User: The target is a DUF1877 family protein from Comamonas.

Target sequence: MSVQGLFYALPRHGLRALLVEPSGIDDYLQRHAEQGGPLAMLDQGSWWQQDMQRLSEIEAGVAVDGTLAQHCWAWPADLVTDSAQGLSAITATQLVQRMHAWQKAQDGMPPDIDALRYWVRRQAALRSFWQAAAQRRDAVLLYVV

Starting minibinder: MRIAYIIIKRRGRIVFASRTRNFNRAKRREALRTIRRLRRRGYEAYYDMSDEGERLFLEYLRQ

Computed backbone of the complex, before any changes:
Amino acid sequence: MSVQGLFYALPRHGLRALLVEPSGIDDYLQRHAEQGGPLAMLDQGSWWQQDMQRLSEIEAGVAVDGTLAQHCWAWPADLVTDSAQGLSAITATQLVQRMHAWQKAQDGMPPDIDALRYWVRRQAALRSFWQAAAQRRDAVLLYVV
Amino acid sequence: MRIAYIIIKRRGRIVFASRTRNFNRAKRREALRTIRRLRRRGYEAYYDMSDEGERLFLEYLRQ
């Protein structure tokens, strides 16, 4: 039922190579995963859309074409860097306040502490992933399975 | 089949380009949403279904 969202950080030339022939995305990702390779990956599971909505400093990526276009979105390195700058301005307190507001609006009630911690941890992980990708000058690919 | 190129520029340089095959109404709506978001961020963004779009795409790939 739920689809899994996997974020990959790629060198810029790797993203360009994939954009020439998007049908090769699965093979590219599998090769690098099997080699224990340089690709950093963040698995955000079935809640990846909610993560993206709640951390709007990361704008939605550009859809990648083909049968995979409905399953892949890409961020060029410049966009990764711009988004990371916005993410770095968010304090830990602001993340907590943001998640509290989201849960209250969604449920009509204040969230319990465990739910709040869960969502804050997810946003912090996504922020850290983006920040690390920006430091490396990587692009990012979202692959949804 | 209809092909569109998504072109994203910053300071006159192409920072991203992609080719979209089978460019239908759903893909066009998604492209326009993406373009509007990027324009709000200060990027020059558009889609192009002509030979110019292809030329820009190939130019980006050479970088």
């Amino acid at each position: 039922m739920s689809v899994q969202g996997l974020f990959y950080a790629l060198p810029r030339h790797g993203l360009r190579a994939l954009l020439v022939e998007p049908s090769g995305i699965d093979d590219y990702l599998q090769r690098h995963a099997e080699q224990g390779g340089p690709l950093a990956m963040l698995d955000q599971g079935s809640w990846w859309q909610q993560d993206m909505q709640r951390l709007s400093e990361i704008e939605a990526g550009v859809a990648v074409d083909g049968t995979l276009a409905q399953h892949c979105w890409a961020w060029p390195a410049d966009l990764v860097t711009d988004s990371a700058q916005g993410l770095s301005a968010i304090t830990a307190t602001q993340l907590v306040q943001r998640m509290h507001a989201w849960q209250k609006a969604q449920d009509g009630m204040p969230p319990d502490i465990d739910a709040l911690r869960y969502w804050v941890r997810r946003q912090a992980a996504l922020r850290s992933f983006w920040q690390a990708a920006a430091q490396r000058r990587d692009a990012v690919l979202l692959y949804v399975v | 089949m209809r092909i569109a190129y998504i072109i994203i520029k910053r300071r006159g340089r192409i920072v991203f380009a992609s080719r979209t095959r089978n460019f239908n109404r759903a893909k066009r709506r998604e492209a326009l949403r993406t373009i509007r978001r990027l324009r709000r961020r200060g990027y020059e963004a558009y889609y192009d279904m002509s030979d110019e779009g292809e030329r820009l795409f190939l130019e980006y790939l050479r970088q």

Advisor: All structures and effects described here are computed predictions, not measurements, and real binding may differ.

User: Does F16A/T20R/E30V make this minibinder a weaker binder?

Advisor: Yes, it is predicted to be much weaker, with no reliable placement on the target. Binder F16 originally sits among the target's hydrophobic L15, L19, V62, A74 and P76, while T20 touches target D65 and E30 hydrogen-bonds to target W73. Alanine probably leaves that patch underfilled, though any of the substitutions could contribute.

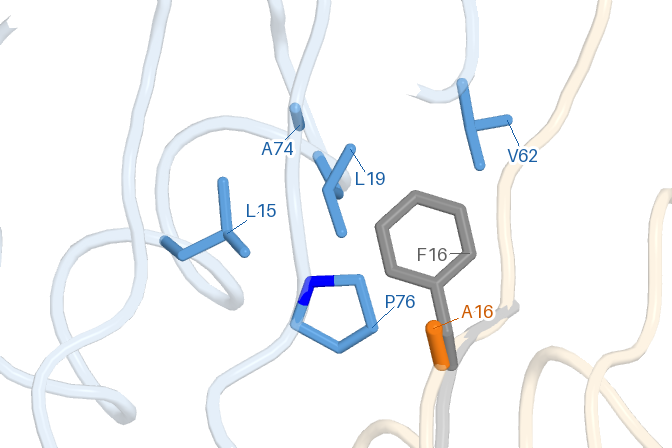
F16A overlaid on the earlier pose near target L15, L19, V62, A74 and P76, with the old side chain gray, the new orange and target residues blue. In every panel, a dashed line is a polar contact in that particular model; the text goes by what most predictions agree on, which may be fewer bonds.

User: Does binding rise after T34S?

Advisor: No, predicted binding stays flat, so the start remains the running best. This first-helix position exchanges packing against target V62 for a hydrogen bond to the target's G61 backbone, plausibly an even trade.

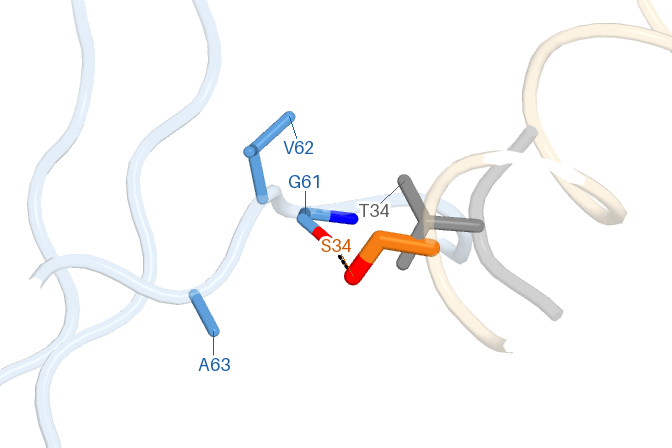
T34S beside target G61, V62 and A63.

User: Relative to the running best, is F16K/E30W/R41N tighter or looser?

Advisor: Far looser in the prediction, and its position is uncertain. Lysine would bring charge into the hydrophobic patch, while the other substitutions remove the glutamate bonded to target W73 and the arginine paired with target E59.

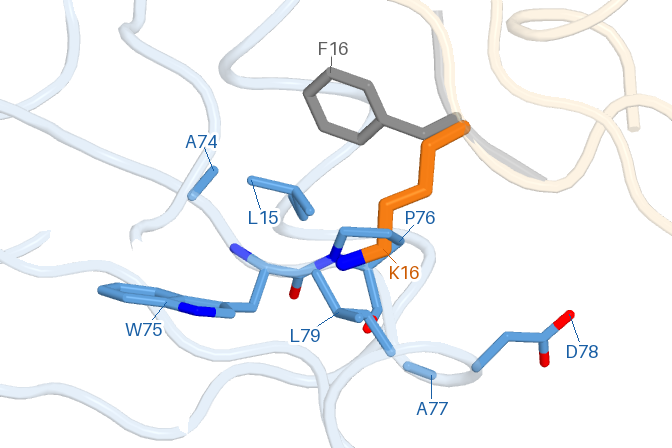
F16K overlaid on the earlier pose near target L15, A74, P76 and L79.

User: Does T20V weaken binding?

Advisor: No, expected binding is about unchanged, and threonine stays. Similarly shaped valine still touches target D65 from the second strand. Binder Y43 gains a hydrogen bond to the target's L79 backbone, while binder R19 loses one to the target's V20 backbone.

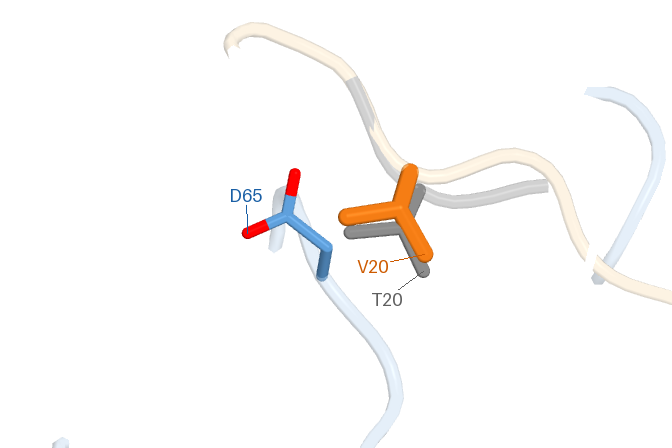
T20V beside target D65.

User: Determine whether binding rises after Y60L.

Advisor: No, predicted binding falls sharply, leaving no dependable pose. Tyrosine in the binder's second helix lies against target R16, and leucine may be a poor replacement for a flat ring beside arginine.

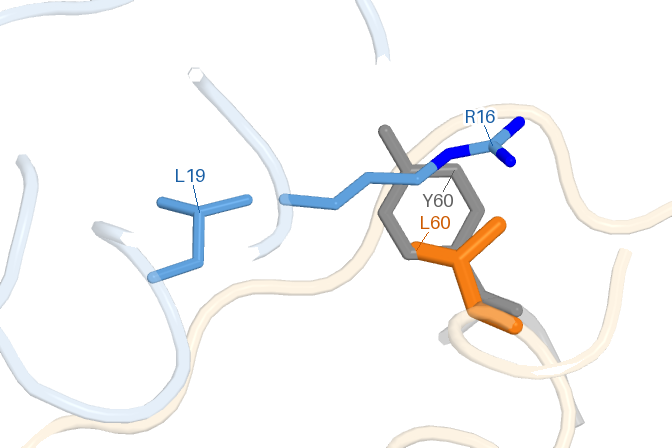
Y60L beside target R16 and L19.

User: Is the I6V/R41K/L61V variant tighter or looser?

Advisor: Tighter, as modelled, and it becomes the running best. Binder K41 keeps the salt bridge to target E59 but loses the hydrogen bond to the target's E57 backbone. Binder V6 only grazes target V62, and V61 keeps target V20 while releasing R16. Binder F57 now meets target L19. Smaller side chains may let the surfaces settle together, but none can be credited alone.

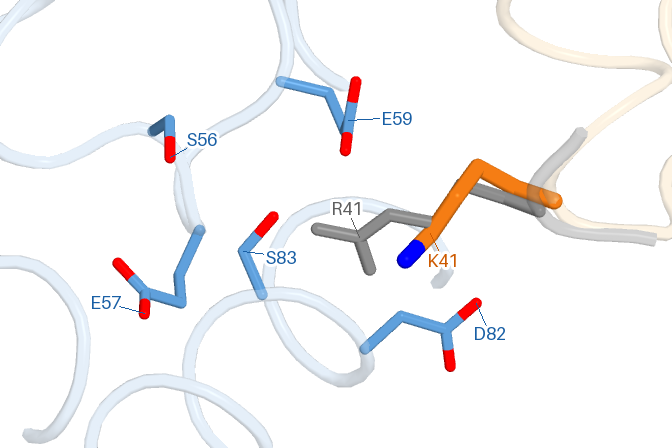
R41K near target E57, E59 and D82.

User: Does R13Y/L38M/F57H weaken this new running best?

Advisor: Yes, predicted binding is much weaker. Binder position 13 loses its salt bridge to target D78, and H57 replaces packing against target L19 with a hydrogen bond to its backbone. Binder M38 still touches target L79. The losses apparently outweigh gains elsewhere, including a salt bridge from binder R21 to target E21.

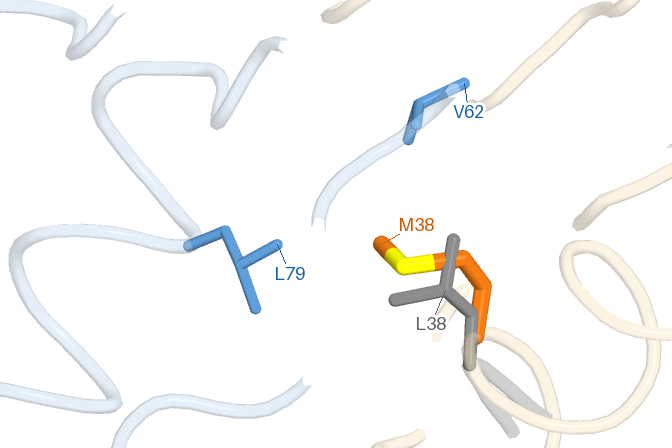
L38M beside target V62 and L79.

User: Does binding rise with R10N/F16Y/Y60M?

Advisor: No, computed binding falls steeply. Binder N10 trades a salt bridge with target D82 for a hydrogen bond to D78, and the more polar Y16 loses target L15 and A74. Binder M60 still meets target R16. Poorer charge pairing and hydrophobic fit may both contribute.

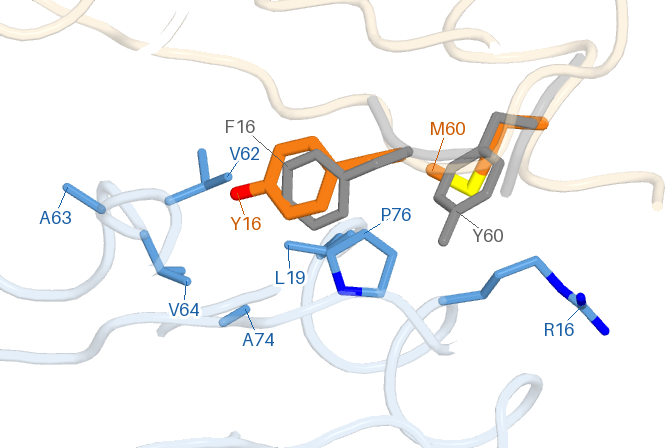
F16Y/Y60M near target R16, L19, V62 and P76.

User: Is A17S/S18A/V61A tighter or looser?

Advisor: Looser, by prediction. Binder S17 still only brushes target L19, A18 picks up target V64, and A61 keeps target V20. Other contacts shift both ways, including binder V15 leaving target D78, so no clear cause emerges.

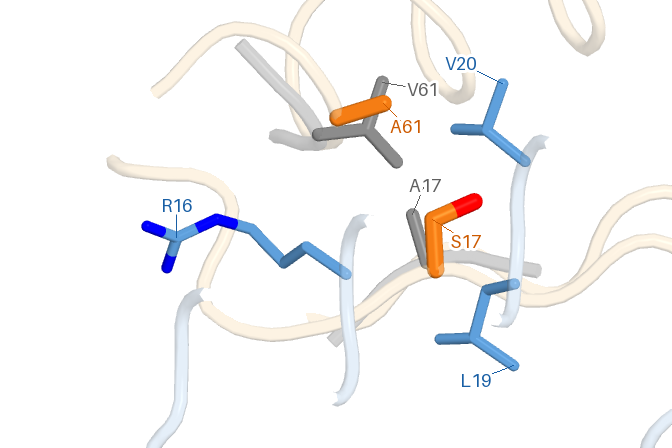
A17S/V61A near target R16, L19 and V20.

User: Does R13Q/R19V/E30N make a weaker binder?

Advisor: Yes, a far weaker one is predicted, without a trustworthy pose. The binder's second-strand arginines supply a salt bridge to target D78 and a hydrogen bond to the target's V20 backbone. Losing them may matter more than changing binder E30, which hardly reaches the target in the running best.

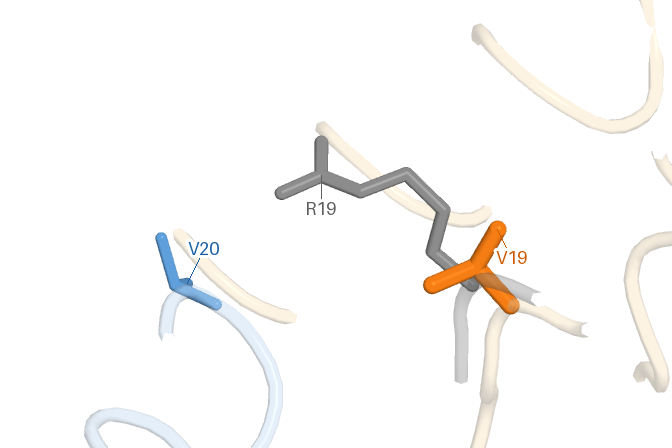
R19V beside target V20.

User: Determine whether binding rises after Y60F.

Advisor: No, modelled binding drops greatly. Phenylalanine keeps target R16 and adds L19, while binder V15 loses target D78. Only a hydroxyl is removed, suggesting that it matters, although the contacts do not show why.

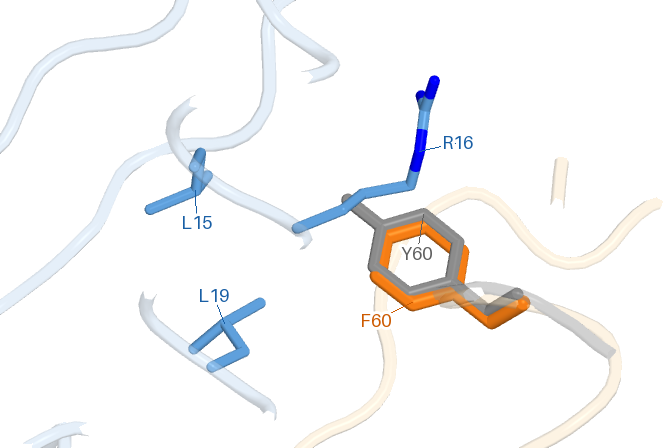
Y60F beside target L15, R16 and L19.

User: Is S18V tighter or looser than the running best?

Advisor: It is predicted to be tighter and is carried forward. Serine on the binder's second strand scarcely reaches target L19 and V62, whereas valine rests against both. Covering these nonpolar side chains seems to outweigh the loss of packing between binder F57 and target L19.

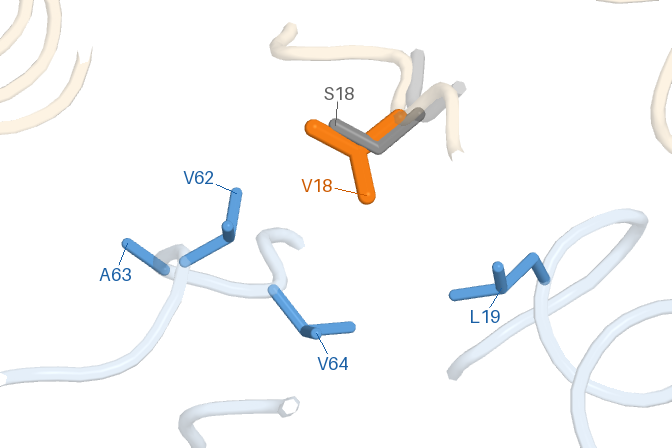
S18V among target L19, V62, A63 and V64.

User: Does V15A/F16V/F57S weaken binding?

Advisor: Yes, severely in the prediction, and no convincing complex emerges. Binder V15 normally touches target D78 and F16 fills the hydrophobic patch, while F57 is now marginal. Shrinking all three probably removes too much nonpolar surface.

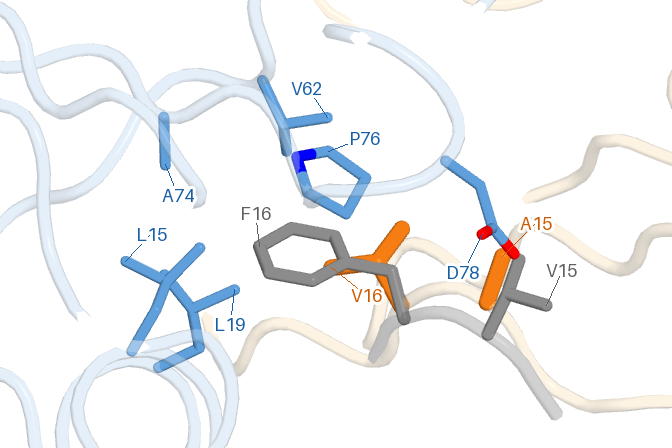
V15A/F16V near target L15, L19, V62, A74, P76 and D78.

User: Does binding rise with T20V on the current running best?

Advisor: No, predicted binding falls. Threonine contacts target D65, but valine now only skims it. The same substitution is neutral in the starting design, so its effect appears to depend on the surrounding sequence.

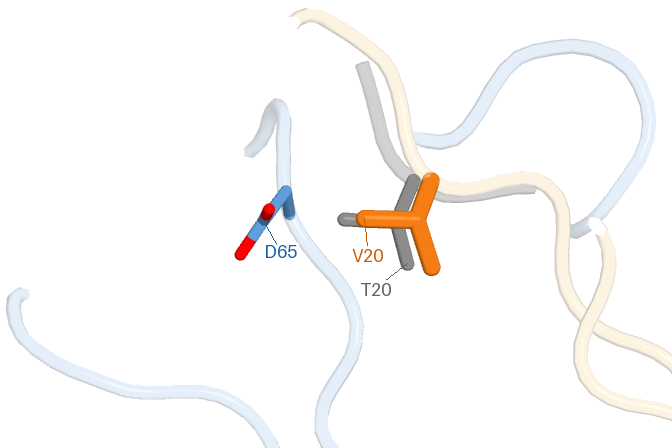
T20V beside target D65.

User: Is R10E/R19L/Q63H tighter or looser?

Advisor: Much looser, as computed. Binder E10 puts negative charge beside target D82, probably turning a salt bridge into repulsion. Binder L19 loses a faint contact with target V20, and H63 makes a backbone hydrogen bond to target R16. The charge reversal is the likeliest cause, but is not isolated.

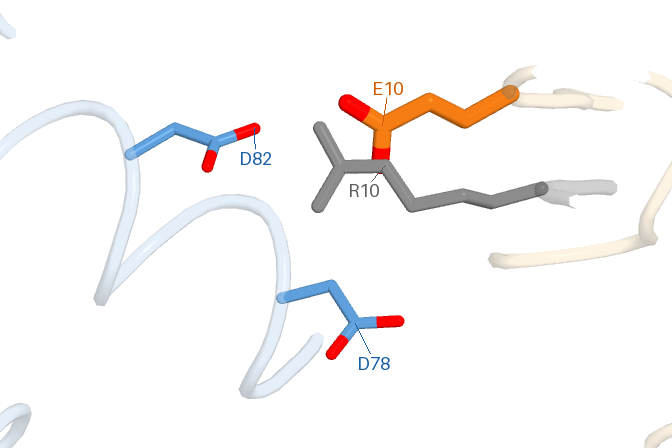
R10E near target D78 and D82.

User: Does Y43M weaken binding?

Advisor: No, predicted binding is about the same, and tyrosine stays. This binder loop residue gives up hydrogen bonds to target D82 and the D78 and L79 backbones. Methionine's nonpolar contact with target L79 may compensate.

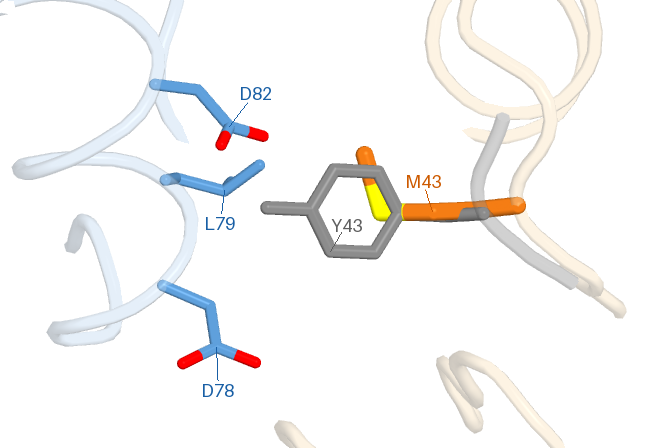
Y43M beside target D78, L79 and D82.

User: Determine whether binding rises after L38W.

Advisor: No, it is expected to fall substantially. Tryptophan in the first helix keeps target L79, reaches E59 and hydrogen-bonds to the A60 backbone. However, binder V15 loses its packing and Y43 its hydrogen bond with target D78, suggesting that the bulky ring displaces neighboring contacts.

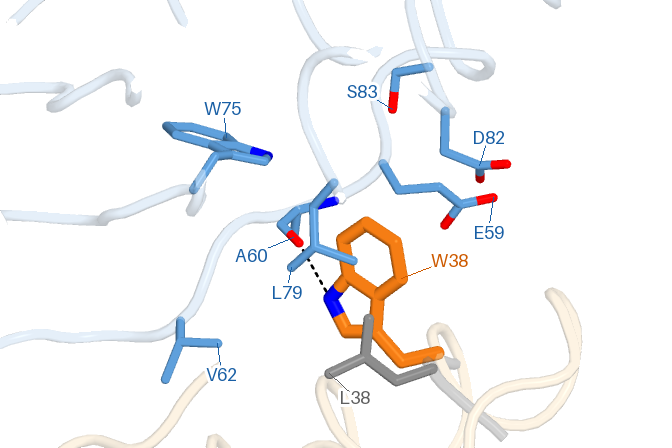
L38W near target E59, A60, V62 and L79.

User: Is R10A/R37A/Y60L tighter or looser?

Advisor: Far looser by prediction, with no settled pose. The variant removes side chains that pair with target D82, bond to the target's A60 and G61 backbones, and lie against target R16. Y60L is already very damaging alone in the starting design, so this says little about either alanine.

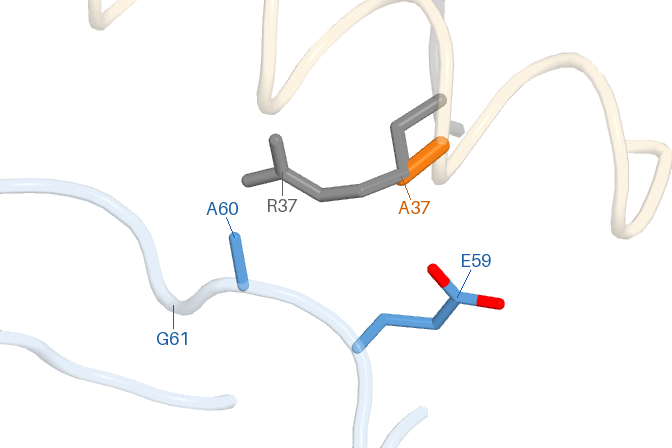
R37A beside target E59, A60 and G61.

User: Does I14L/T34S/R37A make a weaker binder?

Advisor: No, a stronger one is predicted, and it becomes the running best. Binder S34 hydrogen-bonds to the target's G61 backbone while retaining V62. Binder A37 loses arginine's hydrogen bonds but still touches target E59 and A60, and position 14 makes no lasting contact either way. Small helix residues may suit this target loop, though individual contributions are unresolved.

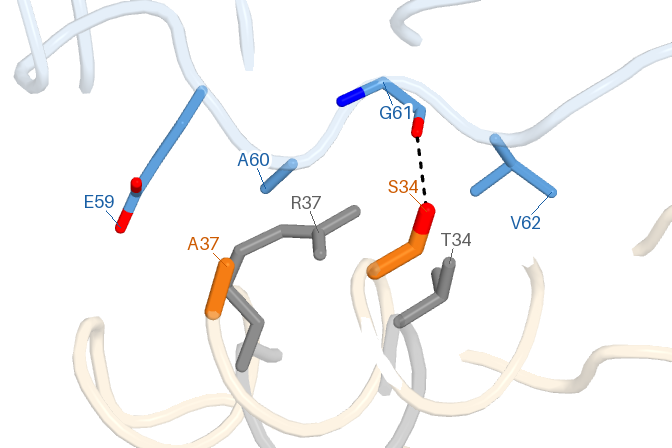
T34S/R37A beside target E59, A60, G61 and V62.

User: Which design is best overall?

Advisor: The one carrying I6V/I14L/S18V/T34S/R37A/R41K/L61V, which has a confidently modelled interface and is predicted to bind far better than the start.

Final sequence: MRIAYVIIKRRGRLVFAVRTRNFNRAKRREALRSIRALRRKGYEAYYDMSDEGERLFLEYVRQ

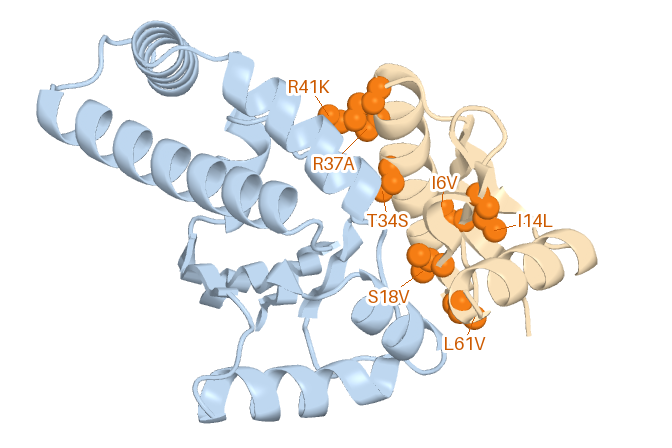
The final complex, with the target pale blue, the binder pale orange and side chains that differ from the start as orange spheres.

User: What does this target want from a binder?

Advisor: The predictions favor a hydrophobic center on the binder's second strand, with F16 against target L15, L19, V62, A74 and P76, and V18 beside target V62. Around it, positive side chains meet the target's acids: binder R10, R13, K27 and R40 pair with target D82, D78, D65 and E59, respectively.

In the binder's helices, they favor small residues at 34 and 37 together, leucine at 38 against target L79, and tyrosine at 60 against target R16. Binder position 43 accepts tyrosine or methionine.

Single substitutions argue against tryptophan at binder position 38, leucine or phenylalanine at 60, and valine at 20 in the improved sequence. Combined substitutions suggest, less directly, avoiding a smaller or more polar residue at 16 and the loss of positive charge at 10 or 13.